Substitutions in a minibinder directed at a LarC family nickel insertion protein

A phenylalanine projects from a helix of the target, a bacterial LarC family nickel insertion protein, and two helices of a 63-residue minibinder gather around its ring. All structures and binding outcomes described here are computed predictions, not measurements.

Target sequence: MRGRHSRTGGTSQPPPHLSRRKKKGLTHPSVGAGYQRADTDTVDIIETNIDDMSPEITGYVMEKLFAHGALDVFLTPIFMKKGRAATKITVLCHADYRDRLIEMLLTETTTFGVRLSSATRVKLRRDFIQIETQWGPIQAKRGYLNGTLIKTVPEYEDCKRVAEENNVPIRDVYVETLRAITPLTTQNHSAHR

Starting binder sequence: GGDFEDLSPVLPQFTREELRSLAAALKENLQEMHERGADPRDIENVARALMQVMMYLARMDAQ

Backbone model:
Amino acid sequence: MRGRHSRTGGTSQPPPHLSRRKKKGLTHPSVGAGYQRADTDTVDIIETNIDDMSPEITGYVMEKLFAHGALDVFLTPIFMKKGRAATKITVLCHADYRDRLIEMLLTETTTFGVRLSSATRVKLRRDFIQIETQWGPIQAKRGYLNGTLIKTVPEYEDCKRVAEENNVPIRDVYVETLRAITPLTTQNHSAHR
Amino acid sequence: GGDFEDLSPVLPQFTREELRSLAAALKENLQEMHERGADPRDIENVARALMQVMMYLARMDAQ
Repeated sequence: MRGRHSRTGGTSQPPPHLSRRKKKGLTHPSVGAGYQRADTDTVDIIETNIDDMSPEITGYVMEKLFAHGALDVFLTPIFMKKGRAATKITVLCHADYRDRLIEMLLTETTTFGVRLSSATRVKLRRDFIQIETQWGPIQAKRGYLNGTLIKTVPEYEDCKRVAEENNVPIRDVYVETLRAITPLTTQNHSAHR
Repeated sequence: GGDFEDLSPVLPQFTREELRSLAAALKENLQEMHERGADPRDIENVARALMQVMMYLARMDAQ
């Protein structure tokens, strides 16, 4: 009765839940079928070319875009007609934020228009653990590819809170948490070639 | 009052790899904050921190 599962995504729930689809592997991802659909989403892409923004204004616009729902914002150097140096602004977002971000680009930059497209993203399955540090617990996010843990990343807000509460540099908290995730022995590094 | 932290003094303490990891974490944190409708002041704090990290990385990459 196994091996030939019939798990087809019948439920379109957005579940960061503990359902049987969590980490039990009751329905296994198939590497041979490519990526699982539960680990994909669609993002909208908004692009425009700007040739007259100062670095200060650019930083302000990017900050506002992130604060208003952008998933990512990045700049690409380009050359336009007649060899003019310019910058392409690219914004990734979910559909619920798209119109607001379009309006923000049209009002906060000199552009007269934006280009829209979309992309499918493939994402790692994720869960969370707590990492004990000398300053207290810090949540870390784990990422899995086809059931295999391949990365663990500390949560910044927990690192910031711990750093502030203990009056220590945030970098020390972040690095200590990373080392606690990876049980490395520093003595072996100095003894080997 | 609801000041955003200035991370600029501490950013030189991080390696490039650590900064890239931090930027990725801040982007994910912002996405989660937007999804749950977090306080706009907290969102602005994280967005500013993210921008400081990204600007510093851009300067390192321009070397």

That ring, target Phe66, meets binder Lys27, Leu30, Ala47, Leu50, Met51 and Met54. The binder also covers a second patch, around target Tyr156, Arg171 and Tyr174. Each design is made from the best binder so far, called the template, and is compared with it.

The first design has aspartate in place of Glu18, which grazes target Tyr174, and tyrosine in place of Leu26, which rests on target Tyr156. Relative to the template, the pair makes the predicted interaction weaker. Asp18 forms a salt bridge with target Arg179, Tyr26 lies against Tyr174, and the binder shifts position, perhaps because the ring does not fit where leucine sat.

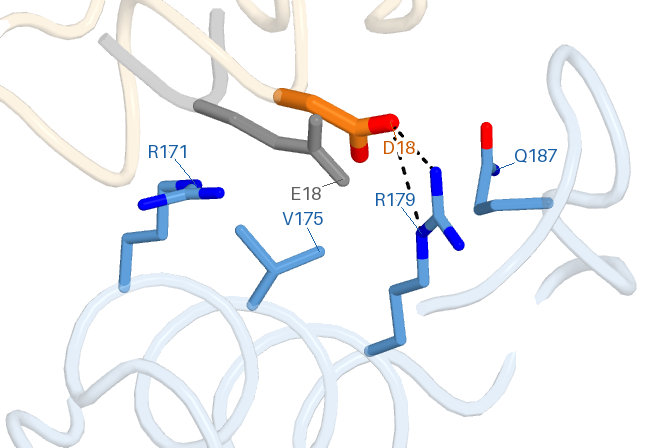
Aspartate (orange) in place of Glu18 (gray), with target Arg171, Val175 and Arg179 in blue. These views use one predicted model apiece and draw its polar contacts as dashes; the discussion ignores those that don't recur across predictions.

Two loop positions change next, with aspartate in place of Glu5, a salt-bridge partner of target Lys160, and glutamate in place of Phe14, which leans on target Arg171. Owing to these substitutions, the modelled complex weakens. The binder cannot be placed reliably, so no contacts are available to explain the loss.

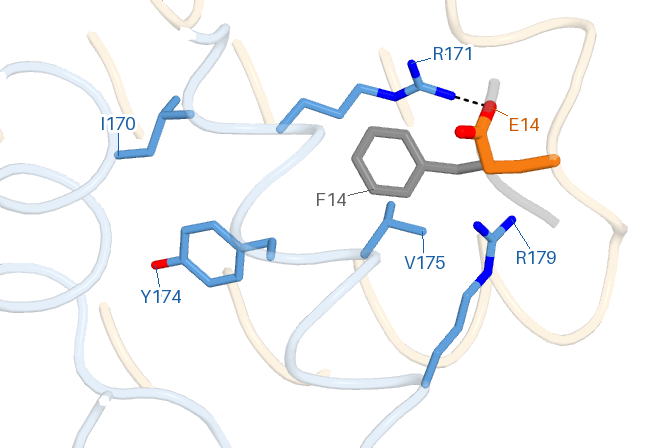
Glutamate in place of Phe14, with target Ile170, Arg171, Tyr174 and Val175.

In helix 2, the binder is changed by phenylalanine in place of Ser21 and isoleucine in place of His34. The serine brushes target Val153 and Tyr174, while the histidine side chain hydrogen-bonds to the target backbone at Phe66 and Gly69. What follows for predicted binding is impairment. No dependable arrangement emerges, although isoleucine's inability to make those hydrogen bonds is one possible cause.

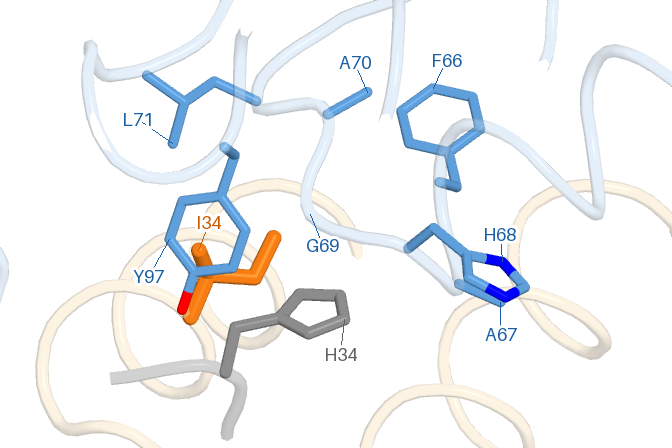
Isoleucine in place of His34, with target Phe66, His68, Gly69 and Tyr97.

Still on the starting sequence, aspartate in place of Glu5 is paired with methionine in place of Phe14, at the contacts with target Lys160 and Arg171. The computed grip of this variant tightens greatly, and it becomes the template. Asp5 keeps the salt bridge and adds a hydrogen bond to target Tyr156, while Met14 reaches target Val175 as well as Arg171. The earlier Asp5 design differs only at position 14, so methionine is favored over glutamate there, probably because a flexible nonpolar chain suits the valine and the arginine's hydrocarbon stem.

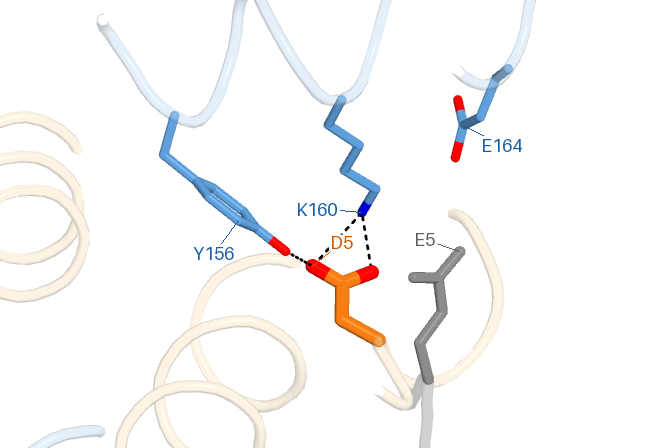
Aspartate in place of Glu5, with target Tyr156, Lys160 and Glu164.

The next design has isoleucine in place of Val10, aspartate in place of Asn29 and glutamine in place of Glu35. Val10 touches target Arg171, Asn29 sits against target Tyr156 and Glu157, and Glu35 has no lasting partner. With all three swapped in, the binder is expected to end up much weaker. Ile10 keeps its contact and Gln35 skims target Tyr97, but Asp29 brings a negative charge close to target Glu155, making repulsion a likely contributor.

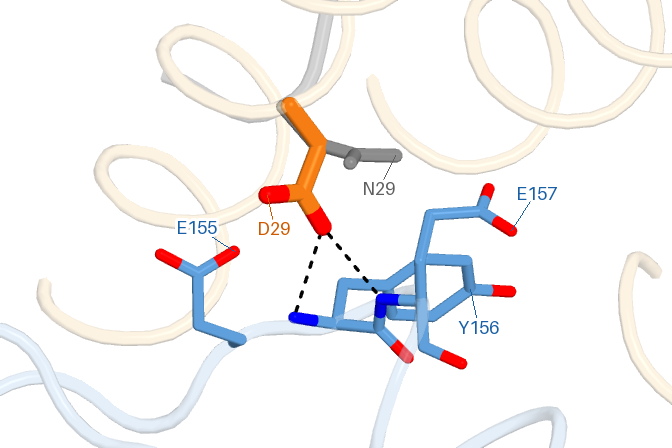
Aspartate in place of Asn29, with target Glu155, Tyr156 and Glu157.

Helix 3 receives leucine in place of Glu44, which lightly touches target Glu63 and Ala67, and lysine in place of Val46, which just reaches target Tyr156. Relative to the template, these make the predicted interaction far weaker. Leu44 settles on Glu63 and Lys46 forms a salt bridge with target Glu157, but binder Ala25 and Asn29 lose their packing against target Tyr174, Tyr156 and Glu157. The long lysine may gain its bridge by displacing helix 2.

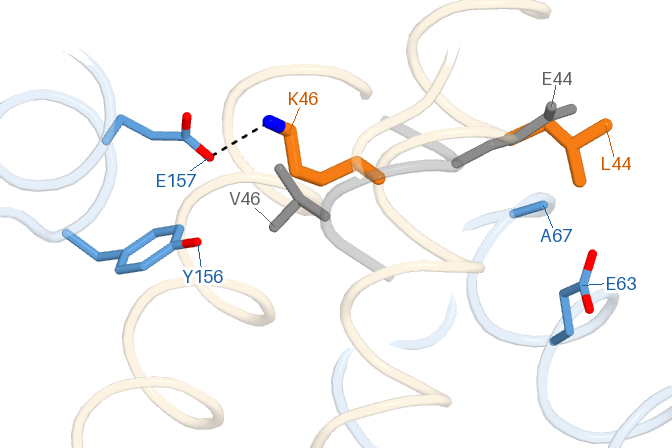
Leucine in place of Glu44 and lysine in place of Val46, with target Glu63, Ala67, Tyr156 and Glu157.

Another design carries isoleucine in place of Leu30, which abuts target Phe66, and leucine in place of Met33, which grazes target Glu157. Owing to the pair, the complex is predicted to weaken. Both contacts persist, but binder Ala47 leaves Phe66 and the backbone of binder His34 loses a hydrogen bond to target Tyr97. Altered side-chain branching may disturb the fit around the ring.

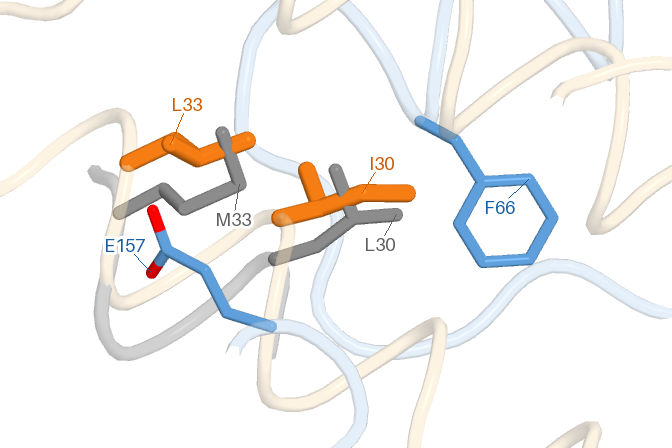
Isoleucine in place of Leu30 and leucine in place of Met33, with target Phe66 and Glu157.

The binder is then changed by alanine in place of Glu32 and asparagine in place of Glu44. Glu32 forms a salt bridge with target Lys141 but lies near target Glu155, and Glu44 brushes target Glu63 and Ala67. What follows is severe impairment of modelled binding. Ala32 finds no steady partner, Asn44 only skims Ala67, and binder Ala25 loses its packing on target Tyr174. The bridge may be worth more than relief from the neighboring negative charge.

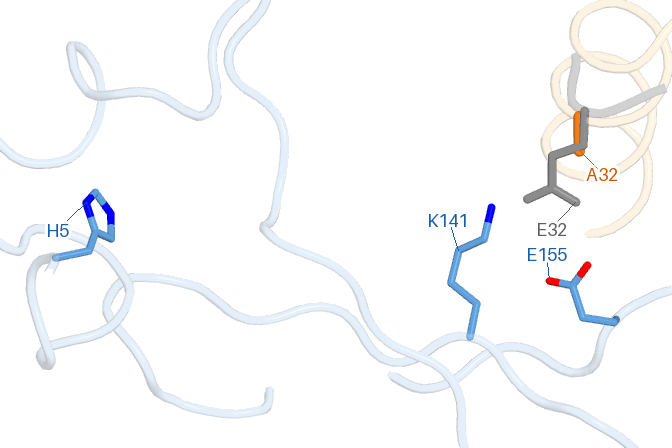
Alanine in place of Glu32, with target Lys141 and Glu155.

Next come serine in place of Ala25, isoleucine in place of Asn29 and glutamate in place of Ala47. On the target, Ala25 meets Tyr174, Asn29 meets Tyr156 and Glu157, and Ala47 meets Phe66 and Ala67. The variant's predicted grip loosens sharply. Its position is too uncertain for contacts to be read, though a larger, charged residue beside Phe66 could plausibly be costly.

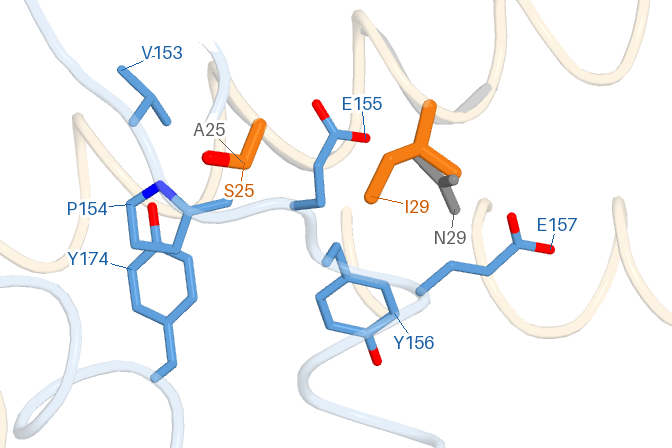
Serine in place of Ala25 and isoleucine in place of Asn29, overlaid on the template's pose, with target Tyr156, Glu157 and Tyr174.

Another design combines valine in place of Leu7, aspartate in place of Glu28 and glycine in place of Ala49. Glu28 forms salt bridges with target Arg126 and Lys141, while the other two lie at the fringe of target Tyr156. With these swapped in, the result is predicted to be a weaker binder. Val7 loses contact, Gly49 grazes target Arg171, and Asp28 retains only Lys141, presumably for lack of reach. Binder Asp5 and Glu32 also lose their salt bridges.

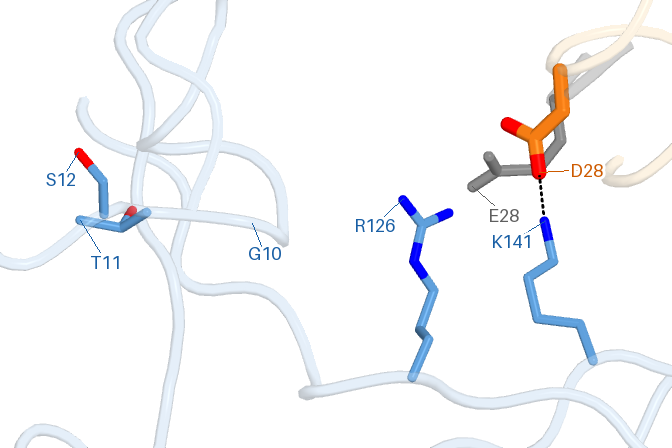
Aspartate in place of Glu28, with target Arg126 and Lys141.

Helix 2 now takes methionine in place of Leu22, which rests on target Tyr156 and Tyr174, and phenylalanine in place of Gln31, which rests on target Leu71. Relative to the template, the computed interaction is weaker. Met22 moves to target Leu178, and Phe31 adds target His94. The binder shifts, gaining contacts near its N-terminus but losing the Asp5 salt bridge and the hydrogen bonds from its Ser21 to target Tyr174, apparently a poor exchange.

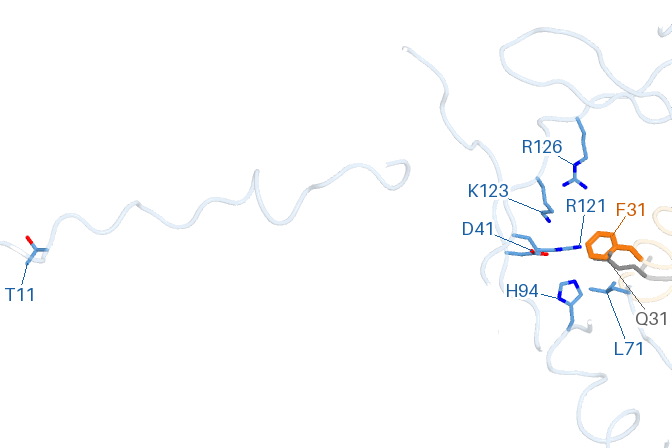
Phenylalanine in place of Gln31, with target Leu71 and His94.

The following design has tyrosine in place of Phe4, a loop residue without a stable contact, and isoleucine in place of Leu26, which lies on target Tyr156. Owing to these substitutions, the modelled complex strengthens, and both enter the template. Tyr4 lies along target Lys160, Ala163 and Glu164, hydrogen-bonding to Asn167 and the backbone of Ala163 and Val168. Ile26 stays on Tyr156, and binder Asn29 gains a hydrogen bond to target Glu157. The new hydroxyl probably anchors the loop, though isoleucine may also contribute.

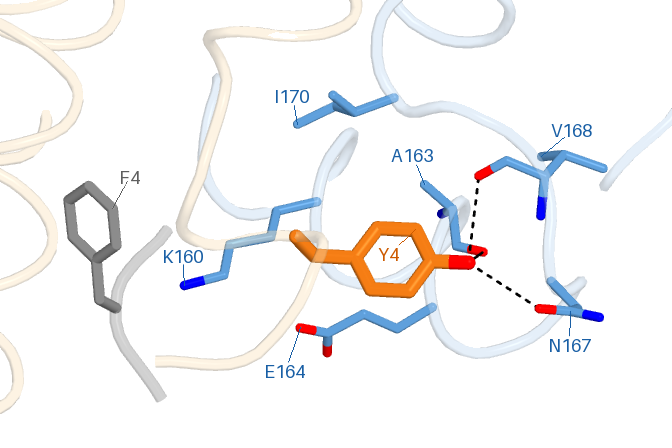
Tyrosine in place of Phe4, with the two binders overlaid beside target Lys160, Ala163, Asn167 and Val168.

This binder is changed by valine in place of Tyr4, with the contacts just described, and leucine in place of Ala25, which faces target Tyr174. What follows for predicted binding is a large impairment. Val4 touches target Lys160 and Glu164 without hydrogen bonding. Leu25 meets target Pro154 and Tyr174, but binder Ser21 and Asn29 lose hydrogen bonds. A freed loop and crowding at position 25 may both matter.

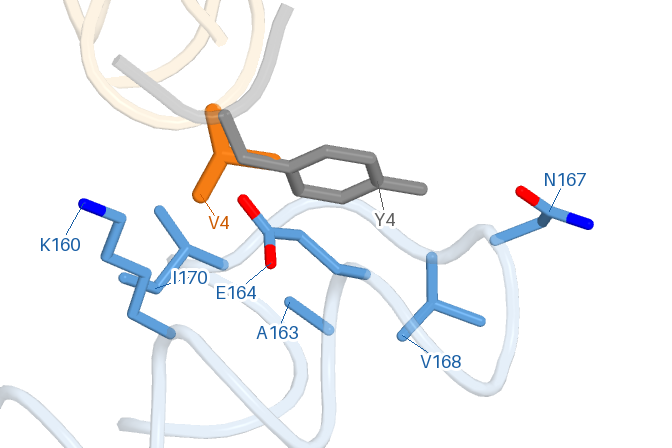
Valine in place of Tyr4, with target Lys160, Ala163, Glu164 and Val168.

The next combination is alanine in place of Val10, glycine in place of Ala25 and leucine in place of Glu32, which contact target Arg171, Tyr174 and Lys141, respectively. The expected grip of this variant loosens greatly. Ala10 still meets Arg171, but Gly25 and Leu32 make only glancing contacts, and binder Leu22 leaves target Tyr156. The missing salt bridge and a flexible glycine within the helix are both plausible causes.

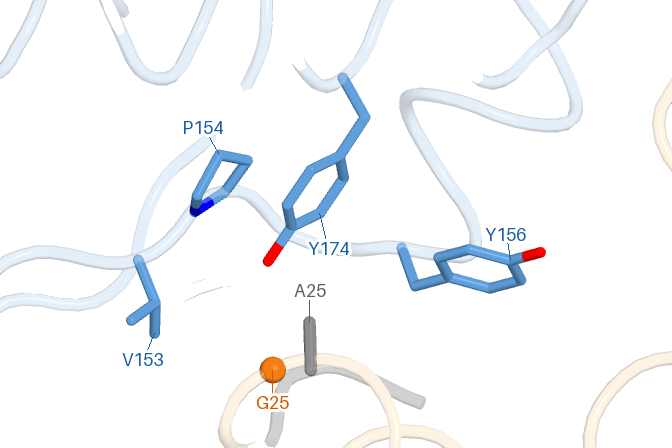
Glycine in place of Ala25, with target Pro154, Tyr156 and Tyr174.

Another design has serine in place of Gly2, serine in place of Ala25 and tyrosine in place of Arg48. Gly2 has no regular partner, Ala25 touches target Tyr174, and Arg48 forms a salt bridge with target Glu63. With these swapped in, the binder is predicted to end up stronger, and all three are kept. Ser2 hydrogen-bonds to target Glu164, Tyr48 rests on Glu63, and Ser25 keeps Tyr174 while hydrogen-bonding to the target backbone at Pro154 and Tyr156. Binder Asn29 gains hydrogen bonds nearby, although some contacts lapse, including that of Tyr4 with target Asn167. Serine seems small enough to fit while supplying a hydroxyl. Its effect is not isolated, however, and the earlier loss with Ser25 may reflect the accompanying Ile29 and Glu47.

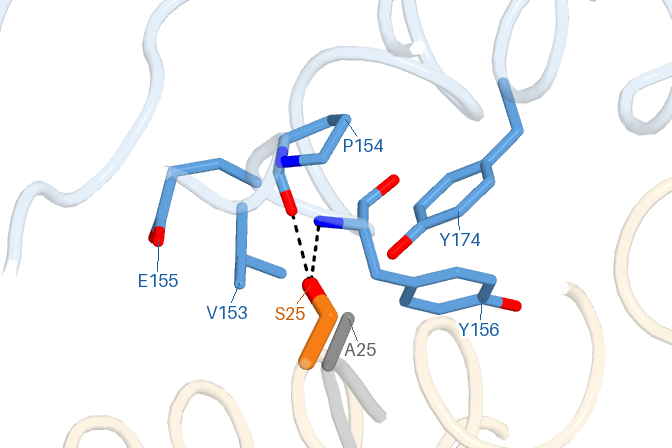
Serine in place of Ala25, with target Pro154, Tyr156 and Tyr174.

This design is the best overall and is predicted to bind far better than the starting binder. It carries Ser2, Tyr4, Asp5, Met14, Ser25, Ile26 and Tyr48.

Final binder sequence: GSDYDDLSPVLPQMTREELRSLAASIKENLQEMHERGADPRDIENVAYALMQVMMYLARMDAQ

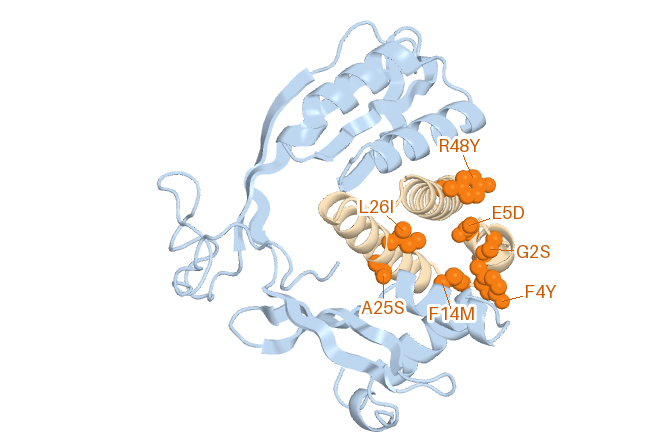
The final complex, with the target in pale blue, the binder in pale orange and the side chains that differ from the start as orange spheres.

The predictions favor a binder that joins close nonpolar packing to well-placed polar groups. Around target Phe66, this means keeping binder Leu30, Ala47 and Leu50, with His34 bonding to the target backbone. At the second patch, they favor aliphatic residues at binder positions 22 and 26 against target Tyr156, and methionine at 14 against target Arg171. The preferred polar groups on the binder are a tyrosine hydroxyl at 4, small serines at 21 and 25, a neutral amide at 29, an acid at 5 for target Lys160, and glutamates at 28 and 32 for the basic pair of target Arg126 and Lys141.

The disfavored designs put acids at binder positions 14, 29 or 47, aromatic rings at 21 or 26, or leucine or glycine at 25, or they shorten or remove the glutamates at 28 and 32. Because the substitutions come in groups, most of these single-position preferences remain inferences. Across the series, a new contact tends not to improve predicted binding when it costs helix 2 its seat against target Tyr156 and Tyr174.